Client: How does a small helical binder grip a surface where greasy side chains lie among charged ones? The target is a TIGR04222 domain-containing membrane protein from Streptomyces, possibly just one domain of it.

The target sequence is: MDSDATNRLAPHEIAFLRGGRRAAATVAVLALQARGAIGPGRGGTMRTTGPAHGAGTDLPALPQLTKTVHAALYRPAGMRQLLDREPVALALIDLRFELTVAGLLRVFPPGRTRAGRRTLRDLRDRHPLPATGRGLSFDDRLLAVALYGDRALTRLVPRFAREAGLLGRGGTTERELPQSWGGGSGGFSCGSV

The starting 63-residue minibinder is: SLEEEMEKRKDDPKKLIDFIEEYIEKNKPSFEEARNILKEGYRYSKSFDIRMLEIMVELKKKA

Modelled complex:
Amino acid sequence: MDSDATNRLAPHEIAFLRGGRRAAATVAVLALQARGAIGPGRGGTMRTTGPAHGAGTDLPALPQLTKTVHAALYRPAGMRQLLDREPVALALIDLRFELTVAGLLRVFPPGRTRAGRRTLRDLRDRHPLPATGRGLSFDDRLLAVALYGDRALTRLVPRFAREAGLLGRGGTTERELPQSWGGGSGGFSCGSV
Amino acid sequence: SLEEEMEKRKDDPKKLIDFIEEYIEKNKPSFEEARNILKEGYRYSKSFDIRMLEIMVELKKKA
Repeated sequence: MDSDATNRLAPHEIAFLRGGRRAAATVAVLALQARGAIGPGRGGTMRTTGPAHGAGTDLPALPQLTKTVHAALYRPAGMRQLLDREPVALALIDLRFELTVAGLLRVFPPGRTRAGRRTLRDLRDRHPLPATGRGLSFDDRLLAVALYGDRALTRLVPRFAREAGLLGRGGTTERELPQSWGGGSGGFSCGSV
Repeated sequence: SLEEEMEKRKDDPKKLIDFIEEYIEKNKPSFEEARNILKEGYRYSKSFDIRMLEIMVELKKKA
């Protein structure tokens, strides 16, 4: 039994496993948007609109990535700029490390292990992409975005995804390249690659 | 002192990461302490994130 119930993957972790840094940050942004903590800015940007926590102490703690993303949006940013902000970059390295130690990602070349591909497949089998957003809880929408990316964004959260620039330029879908999980800036660190 | 040693090497990412790795091997900090040391090093040079992962994976194997 692999690190099962005590190490269940949260939506942002599933997103990282599926598509890396941008995918995880997208899920974090959506979680914040649902809480009224962020909203769209000008020209495909995001900005803070409220606190990250609800009133009181009985709400679940936000994941570290999600808290970090909220703090980083004190100045409006698009996704590319957000991913480059130091606190966010560090939180994403932590997430990458956790998934690597769990055996779901490779250090090099960056990407999913066989176990990571199996985990993602099993999750998708249990959670098919909904045909519509009608009747879905926000948690179910978030999980769908984590598992399916742009398809779920387009189907389930189209207005916010467009206004916040989550779908990329001209509707181009981000490909799953080794750089998506990290691996240095543009592959400079490895001459043979 | 640790911060001072990192600051001295901020312009040479290879020397910075080598120092951090040697520091960790010598002082044998807890896994969480080592993780924080690596993250502080990353603040000085963002060009060694793969090496950070290699070091952290090796530390986890030893734990």

Consultant: It has to cover the nonpolar patches without leaving charges buried and unpaired. Here a target helix presents Leu90, Ile93 and Phe97 among Glu86, Asp94 and Arg96, with loops nearby. Every structure and binding effect I describe is computed, not measured. Each round is compared with the parent, the best design up to that point.

Client: Asp49Tyr with Leu53Glu: keep or toss, binding-wise?

Consultant: Toss; predicted binding worsens sharply. In the parent's fourth helix, Asp49 rests on target Ile93, and Leu53 on target Arg96 and Phe97. The variant has no reliable pose. A charge beside Phe97 could be costly, but so could the bulky tyrosine.

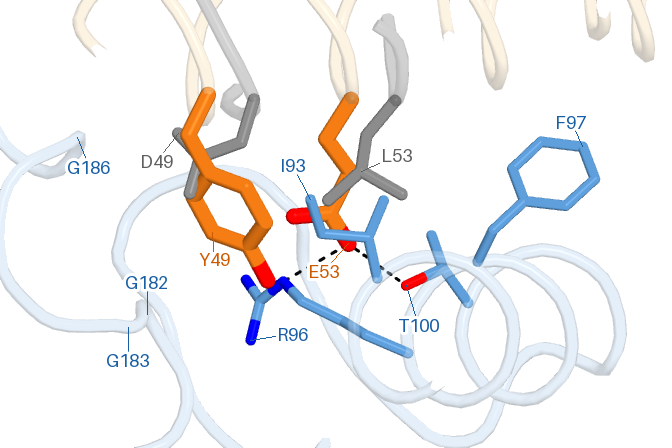
Asp49Tyr and Leu53Glu near target Ile93, Arg96 and Phe97, with old side chains gray, new ones orange and target residues blue. The close-ups each come from a single predicted structure, whose polar contacts are dashed; the discussion ignores those that don't recur across predictions.

Client: Is Tyr42Asp with Val57Leu harmful or helpful to the complex?

Consultant: Very harmful, by prediction. Tyr42, in the binder's third helix, covers target Ala89, Leu90 and Ile93, while Val57 only grazes the target. The variant cannot be placed with confidence. I suspect the loss of that broad ring, though both mutations are in play.

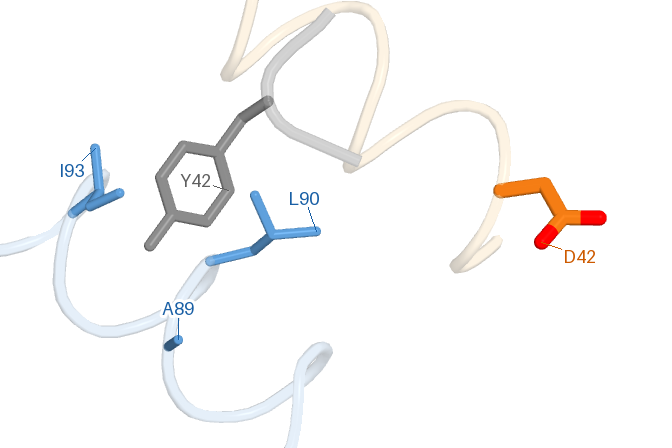
Tyr42Asp, laid onto the parent's pose, beside target Ala89, Leu90 and Ile93.

Client: If we swap in Lys46Ile and Val57Ala, does the binder hold on any differently?

Consultant: Yes, it is predicted to lose much of its hold. The binder's loop residue Lys46 lies against target Glu86, an acid that should suit lysine better than isoleucine. Alanine also trims position 57. With no trustworthy pose, the cause stays open.

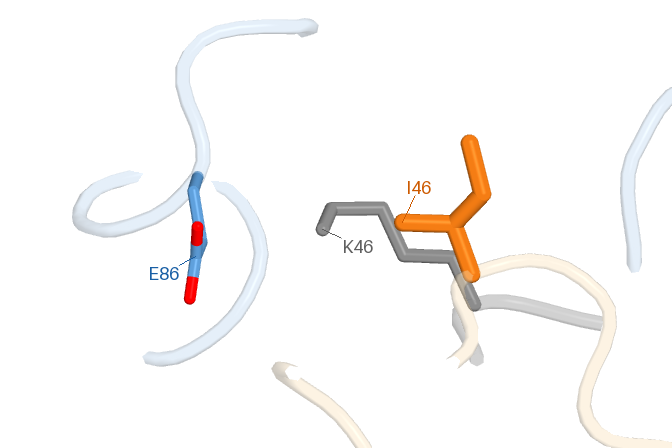
Lys46Ile, superposed on the parent's pose, beside target Glu86.

Client: Describe the change in predicted affinity from Lys39His with Ser47Gly.

Consultant: Predicted affinity rises greatly, and this becomes the parent. In the third helix, Lys39 forms a salt bridge with target Asp94; histidine hydrogen-bonds to that acid instead and also leans on target Leu90, which may suit this polar and greasy boundary. Binder Val57 and Lys60 settle onto Phe97, while Arg35 loses its bridge to target Glu98. Loop position 47 makes no lasting contact either way, but glycine could help the turn, so the credit is shared.

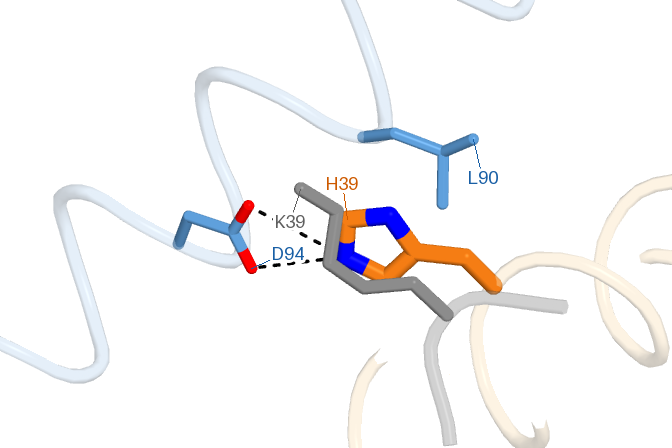
Lys39His beside target Leu90 and Asp94.

Client: Is Glu54Thr an upgrade over the parent?

Consultant: No, it's a sideways move in the predictions, so Glu54 stays. This fourth-helix glutamate touches target Val107, which the shorter threonine hardly reaches. That contact seems to matter little.

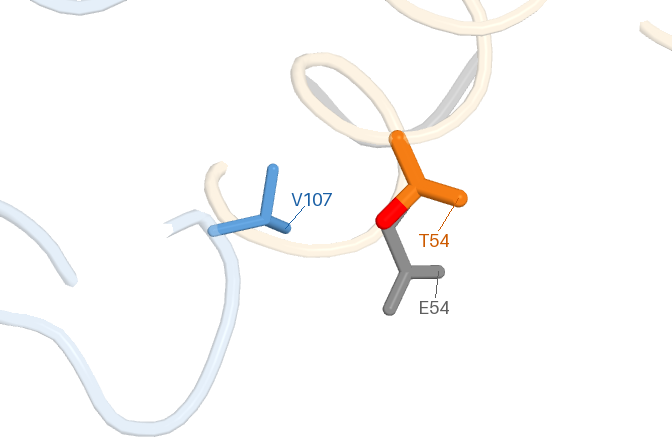
Glu54Thr beside target Val107.

Client: Keep or toss Asp49Glu with Lys60Arg?

Consultant: Keep; predicted binding improves, and both join the parent. Glu49 retains aspartate's contact with target Ile93 and its hydrogen bond to the Gly183 backbone, and its extra length adds a salt bridge to target Arg96. Arg60, further along the helix, lies on target Phe97 and Val101 as lysine does, and adds a bridge to Glu98. Either new pairing could contribute.

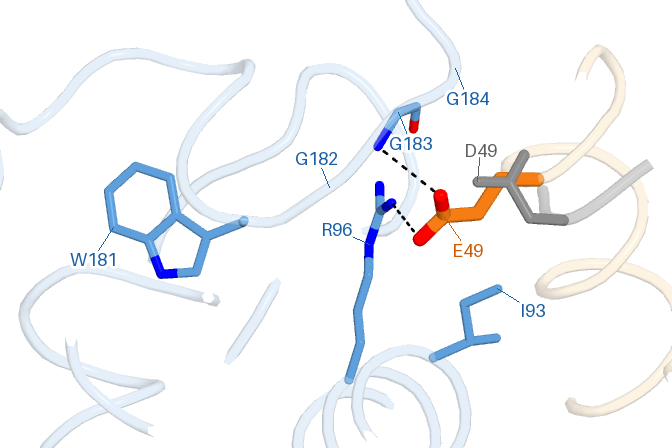
Asp49Glu among target Ile93, Arg96, Gly182 and Gly183.

Client: Would Phe31Leu with Arg60Leu harm or help?

Consultant: It does great harm in the predictions, leaving no dependable pose. Binder Phe31, in the third helix, and Arg60 both meet target Phe97. The leucines remove an aromatic ring and the charge that pairs with Glu98, so greasiness alone seems insufficient.

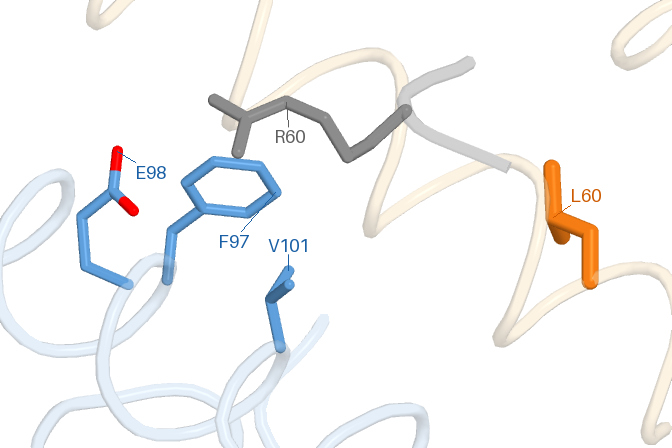
Arg60Leu, placed on the parent's pose, near target Phe97, Glu98 and Val101.

Client: With Ile50Met and Met56Phe, does the grip change?

Consultant: Yes, the modelled grip is far weaker. Both sit in the fourth helix. Ile50 touches target Val107 and Gly184; methionine trades Val107 for Phe108 and Pro110. Phe56 still meets target Phe97, but binder Met52 leaves Ile93. A rigid ring may fit less well than flexible Met56.

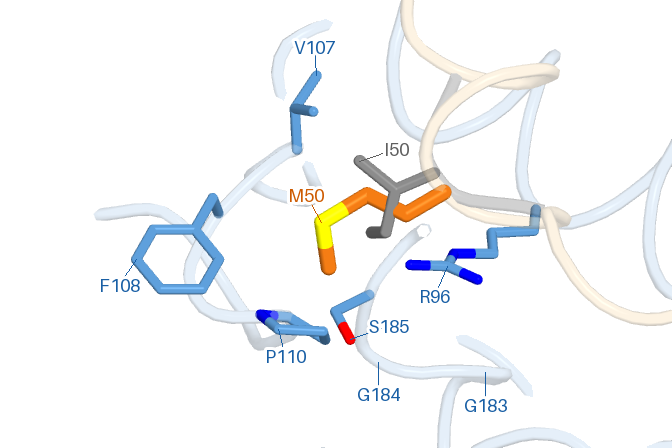
Ile50Met near target Val107, Phe108, Pro110 and Gly184.

Client: What happens to affinity with Phe31Tyr and Arg43Met?

Consultant: Predicted affinity falls steeply. Arg43, in the third helix, spans target Glu86 and Leu90, whereas methionine keeps only Leu90. Tyr31 stays on target Phe97, but binder Tyr42 slips off Ala89. Losing a positive charge near an acid may hurt, as may the added hydroxyl.

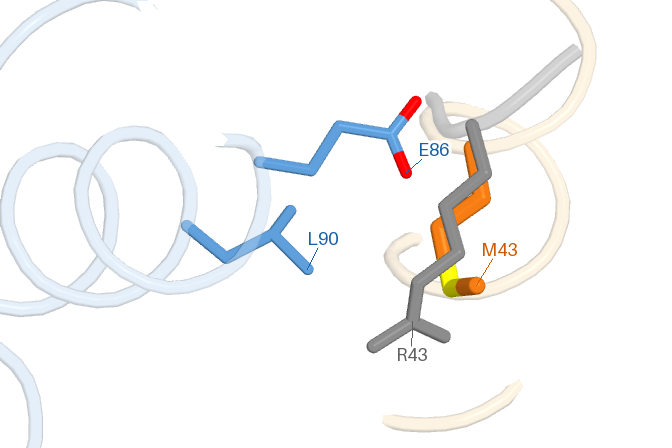
Arg43Met beside target Glu86 and Leu90.

Client: Does Glu49Val with Ile50Lys count as an upgrade?

Consultant: No, it's a predicted downgrade. Valine keeps the contact with target Ile93 but can make neither the Arg96 salt bridge nor the Gly183 hydrogen bond. Lys50 shifts from target Val107 and Gly184 to Phe108, and its charge may be unwelcome near Arg96.

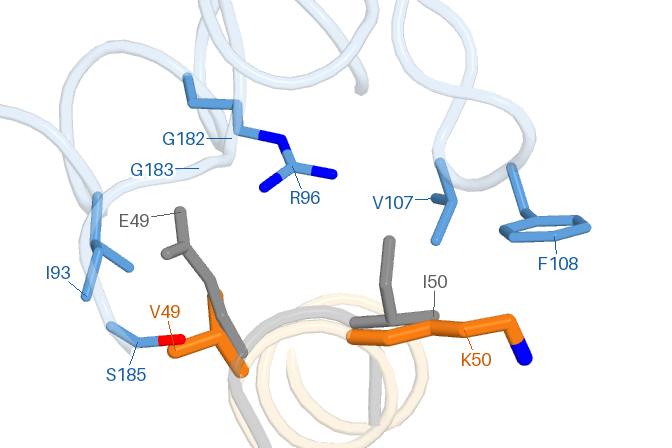
Glu49Val and Ile50Lys near target Ile93, Arg96, Val107, Phe108 and Gly183.

Client: And Asp12Glu with Val57Thr, keep or toss?

Consultant: Toss; computed binding worsens. Binder loop position 12 has no stable target contact with either acid. Val57 sits against target Phe97, which the similarly sized but more polar threonine only brushes. That is the likelier cause, though it is not isolated.

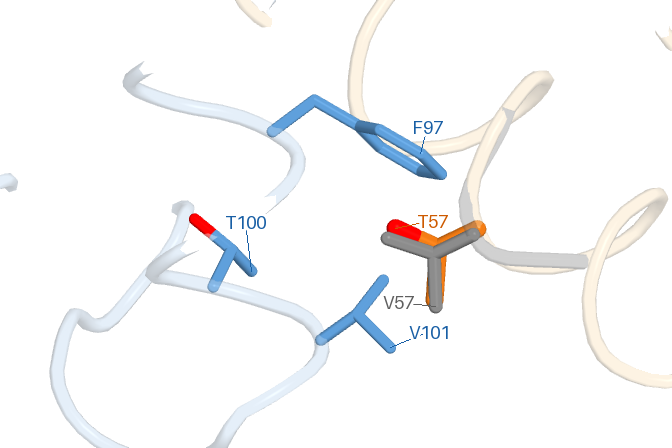
Val57Thr near target Phe97, Thr100 and Val101.

Client: Is Arg35Glu with Glu49Asp harmful or helpful?

Consultant: Strongly harmful, the predictions say. Arg35, in the third helix, forms a salt bridge with target Asp94, and glutamate puts a like charge there, presumably repelling it. Asp49 keeps the Gly183 hydrogen bond but loses the bridge to target Arg96.

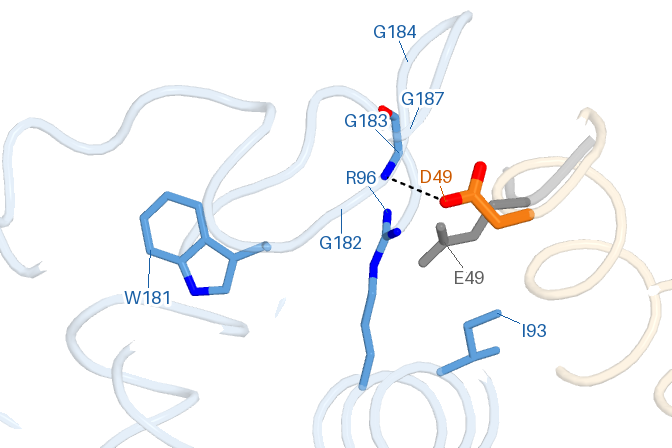
Glu49Asp near target Ile93, Arg96 and Gly183.

Client: If we swap in Arg35Tyr alone, is the hold any different?

Consultant: Yes, its predicted hold drops sharply. Tyrosine hydrogen-bonds to target Asp94 and lies against Phe97, yet the salt bridge is gone. Together with the glutamate result, this suggests that position 35 needs a positive charge more than extra packing.

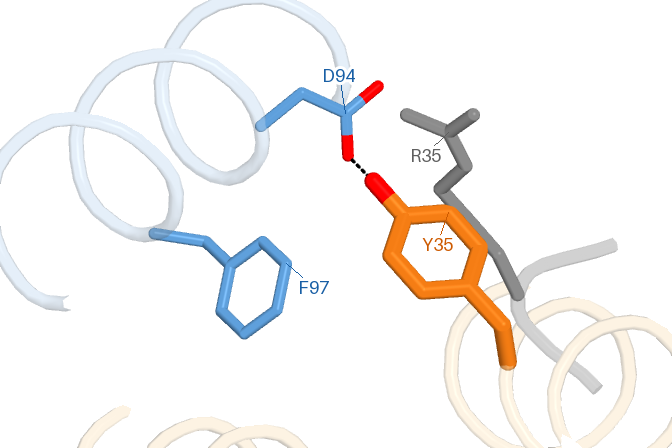
Arg35Tyr beside target Asp94 and Phe97.

Client: Describe the effect on affinity of Phe31Glu with His39Asn.

Consultant: Predicted affinity falls a long way. Glu31 scarcely reaches target Phe97, which the phenylalanine covers. Asn39 keeps histidine's contact with target Leu90 but not its hydrogen bond to Asp94. Binder Arg35 gains contacts with Phe97 and Glu98, apparently too little to compensate.

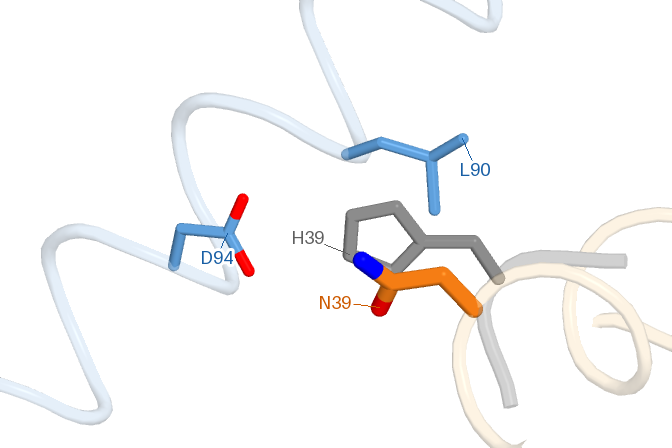
His39Asn beside target Leu90 and Asp94.

Client: Is Phe31Tyr with Met56Phe an upgrade?

Consultant: No, it's a large predicted downgrade. Both new rings still touch target Phe97, but binder Arg35 loses its bridge to Asp94, Tyr42 leaves Ala89 and Ile50 leaves Gly184. Extra bulk around Phe97 may nudge the helices out of position.

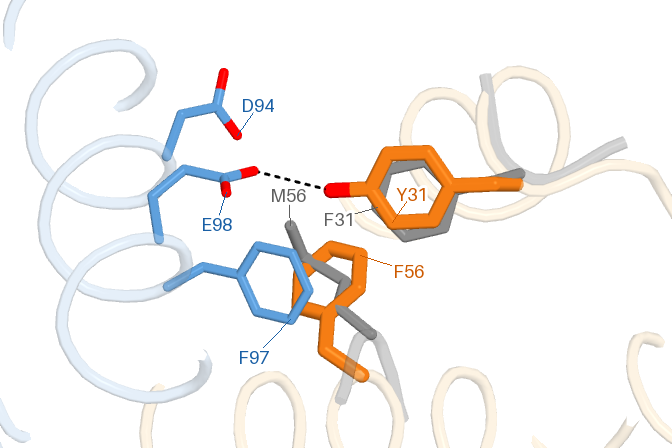
Met56Phe and Phe31Tyr around target Asp94, Phe97 and Glu98.

Client: Ile50Glu with Met56Phe: keep or toss?

Consultant: Toss; predicted binding is much worse. Glu50 exchanges target Val107 and Gly184 for Phe108 and a salt bridge to Arg96. Phe56 stays on target Phe97, but binder Val57 comes off it. Every variant carrying Phe56 fares badly, so it is suspect, although it never appears alone.

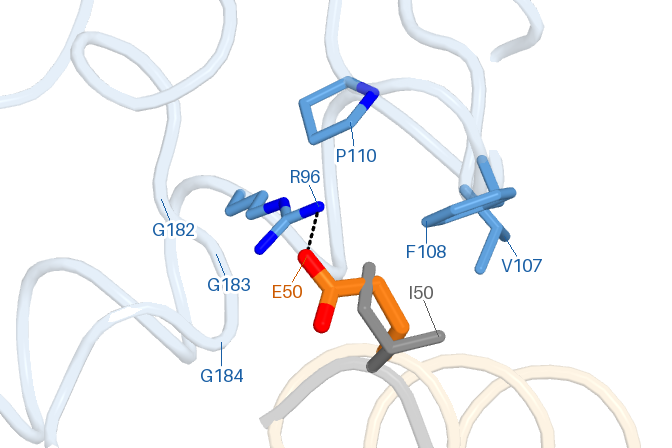
Ile50Glu near target Arg96, Val107 and Phe108.

Client: Does Ile50Gln by itself harm or help?

Consultant: It helps, by prediction, and is carried forward. Where isoleucine only packs, glutamine hydrogen-bonds to target Arg96 and the backbone of Val107, and binder Leu53 and Val57 close onto Val107. Glu49 loses its bridge to Arg96, so that pairing looks dispensable here. A neutral amide, able to both donate and accept hydrogen bonds, seems to suit this spot.

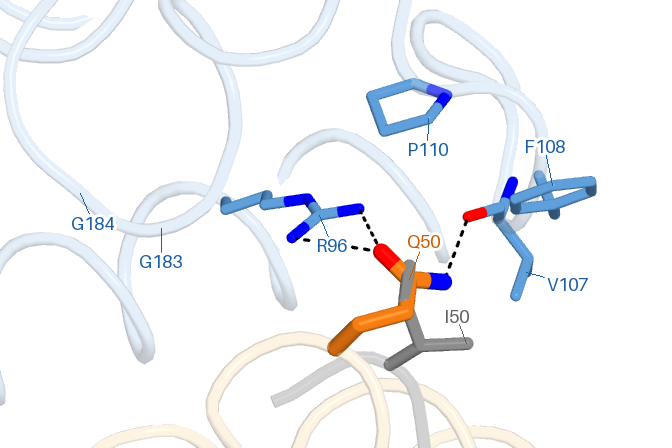
Ile50Gln near target Arg96, Val107 and Gly184.

Client: Which design comes out best overall?

Consultant: This last one, carrying Lys39His, Ser47Gly, Asp49Glu, Ile50Gln and Lys60Arg. It is predicted to bind far better than the start, with a confidently modelled interface.

Its sequence is: SLEEEMEKRKDDPKKLIDFIEEYIEKNKPSFEEARNILHEGYRYSKGFEQRMLEIMVELRKKA

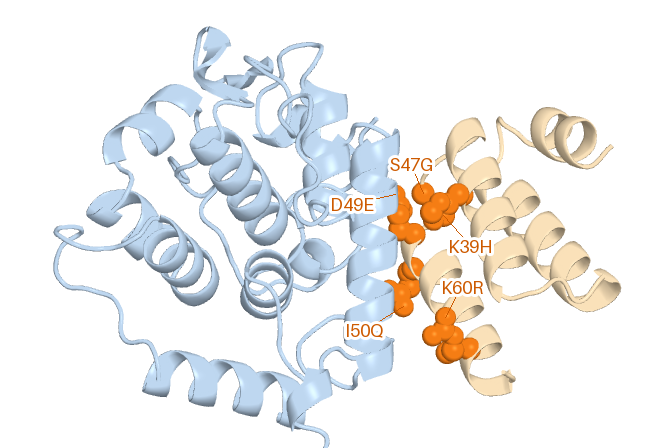
The whole final complex, with the target pale blue, the binder pale orange and side chains that differ from the start as orange spheres.

Client: So what does this target want from a binder?

Consultant: The predictions favor close nonpolar cover of its helix. Binder Phe31, Leu53, Met56, Val57 and the long stem of Arg60 surround target Phe97. Binder Tyr42 covers Ala89, Leu90 and Ile93, with Met52 and Glu49 also on Ile93.

Around that core they favor matched polar partners: binder His39 for target Asp94, Gln50 for Arg96 and the Val107 backbone, and Arg43 and Lys46 toward Glu86 and Asp84. They also favor keeping Arg35, though its salt bridge is not among the final model's steady contacts.

They argue against tyrosine or an acid at binder position 35. More tentatively, because those mutations come in pairs, they disfavor acids at 31, 42 and 53, bulkier side chains at 31 and 56, a polar one at 57, and stripping the charges from 43, 46, 49 and 60.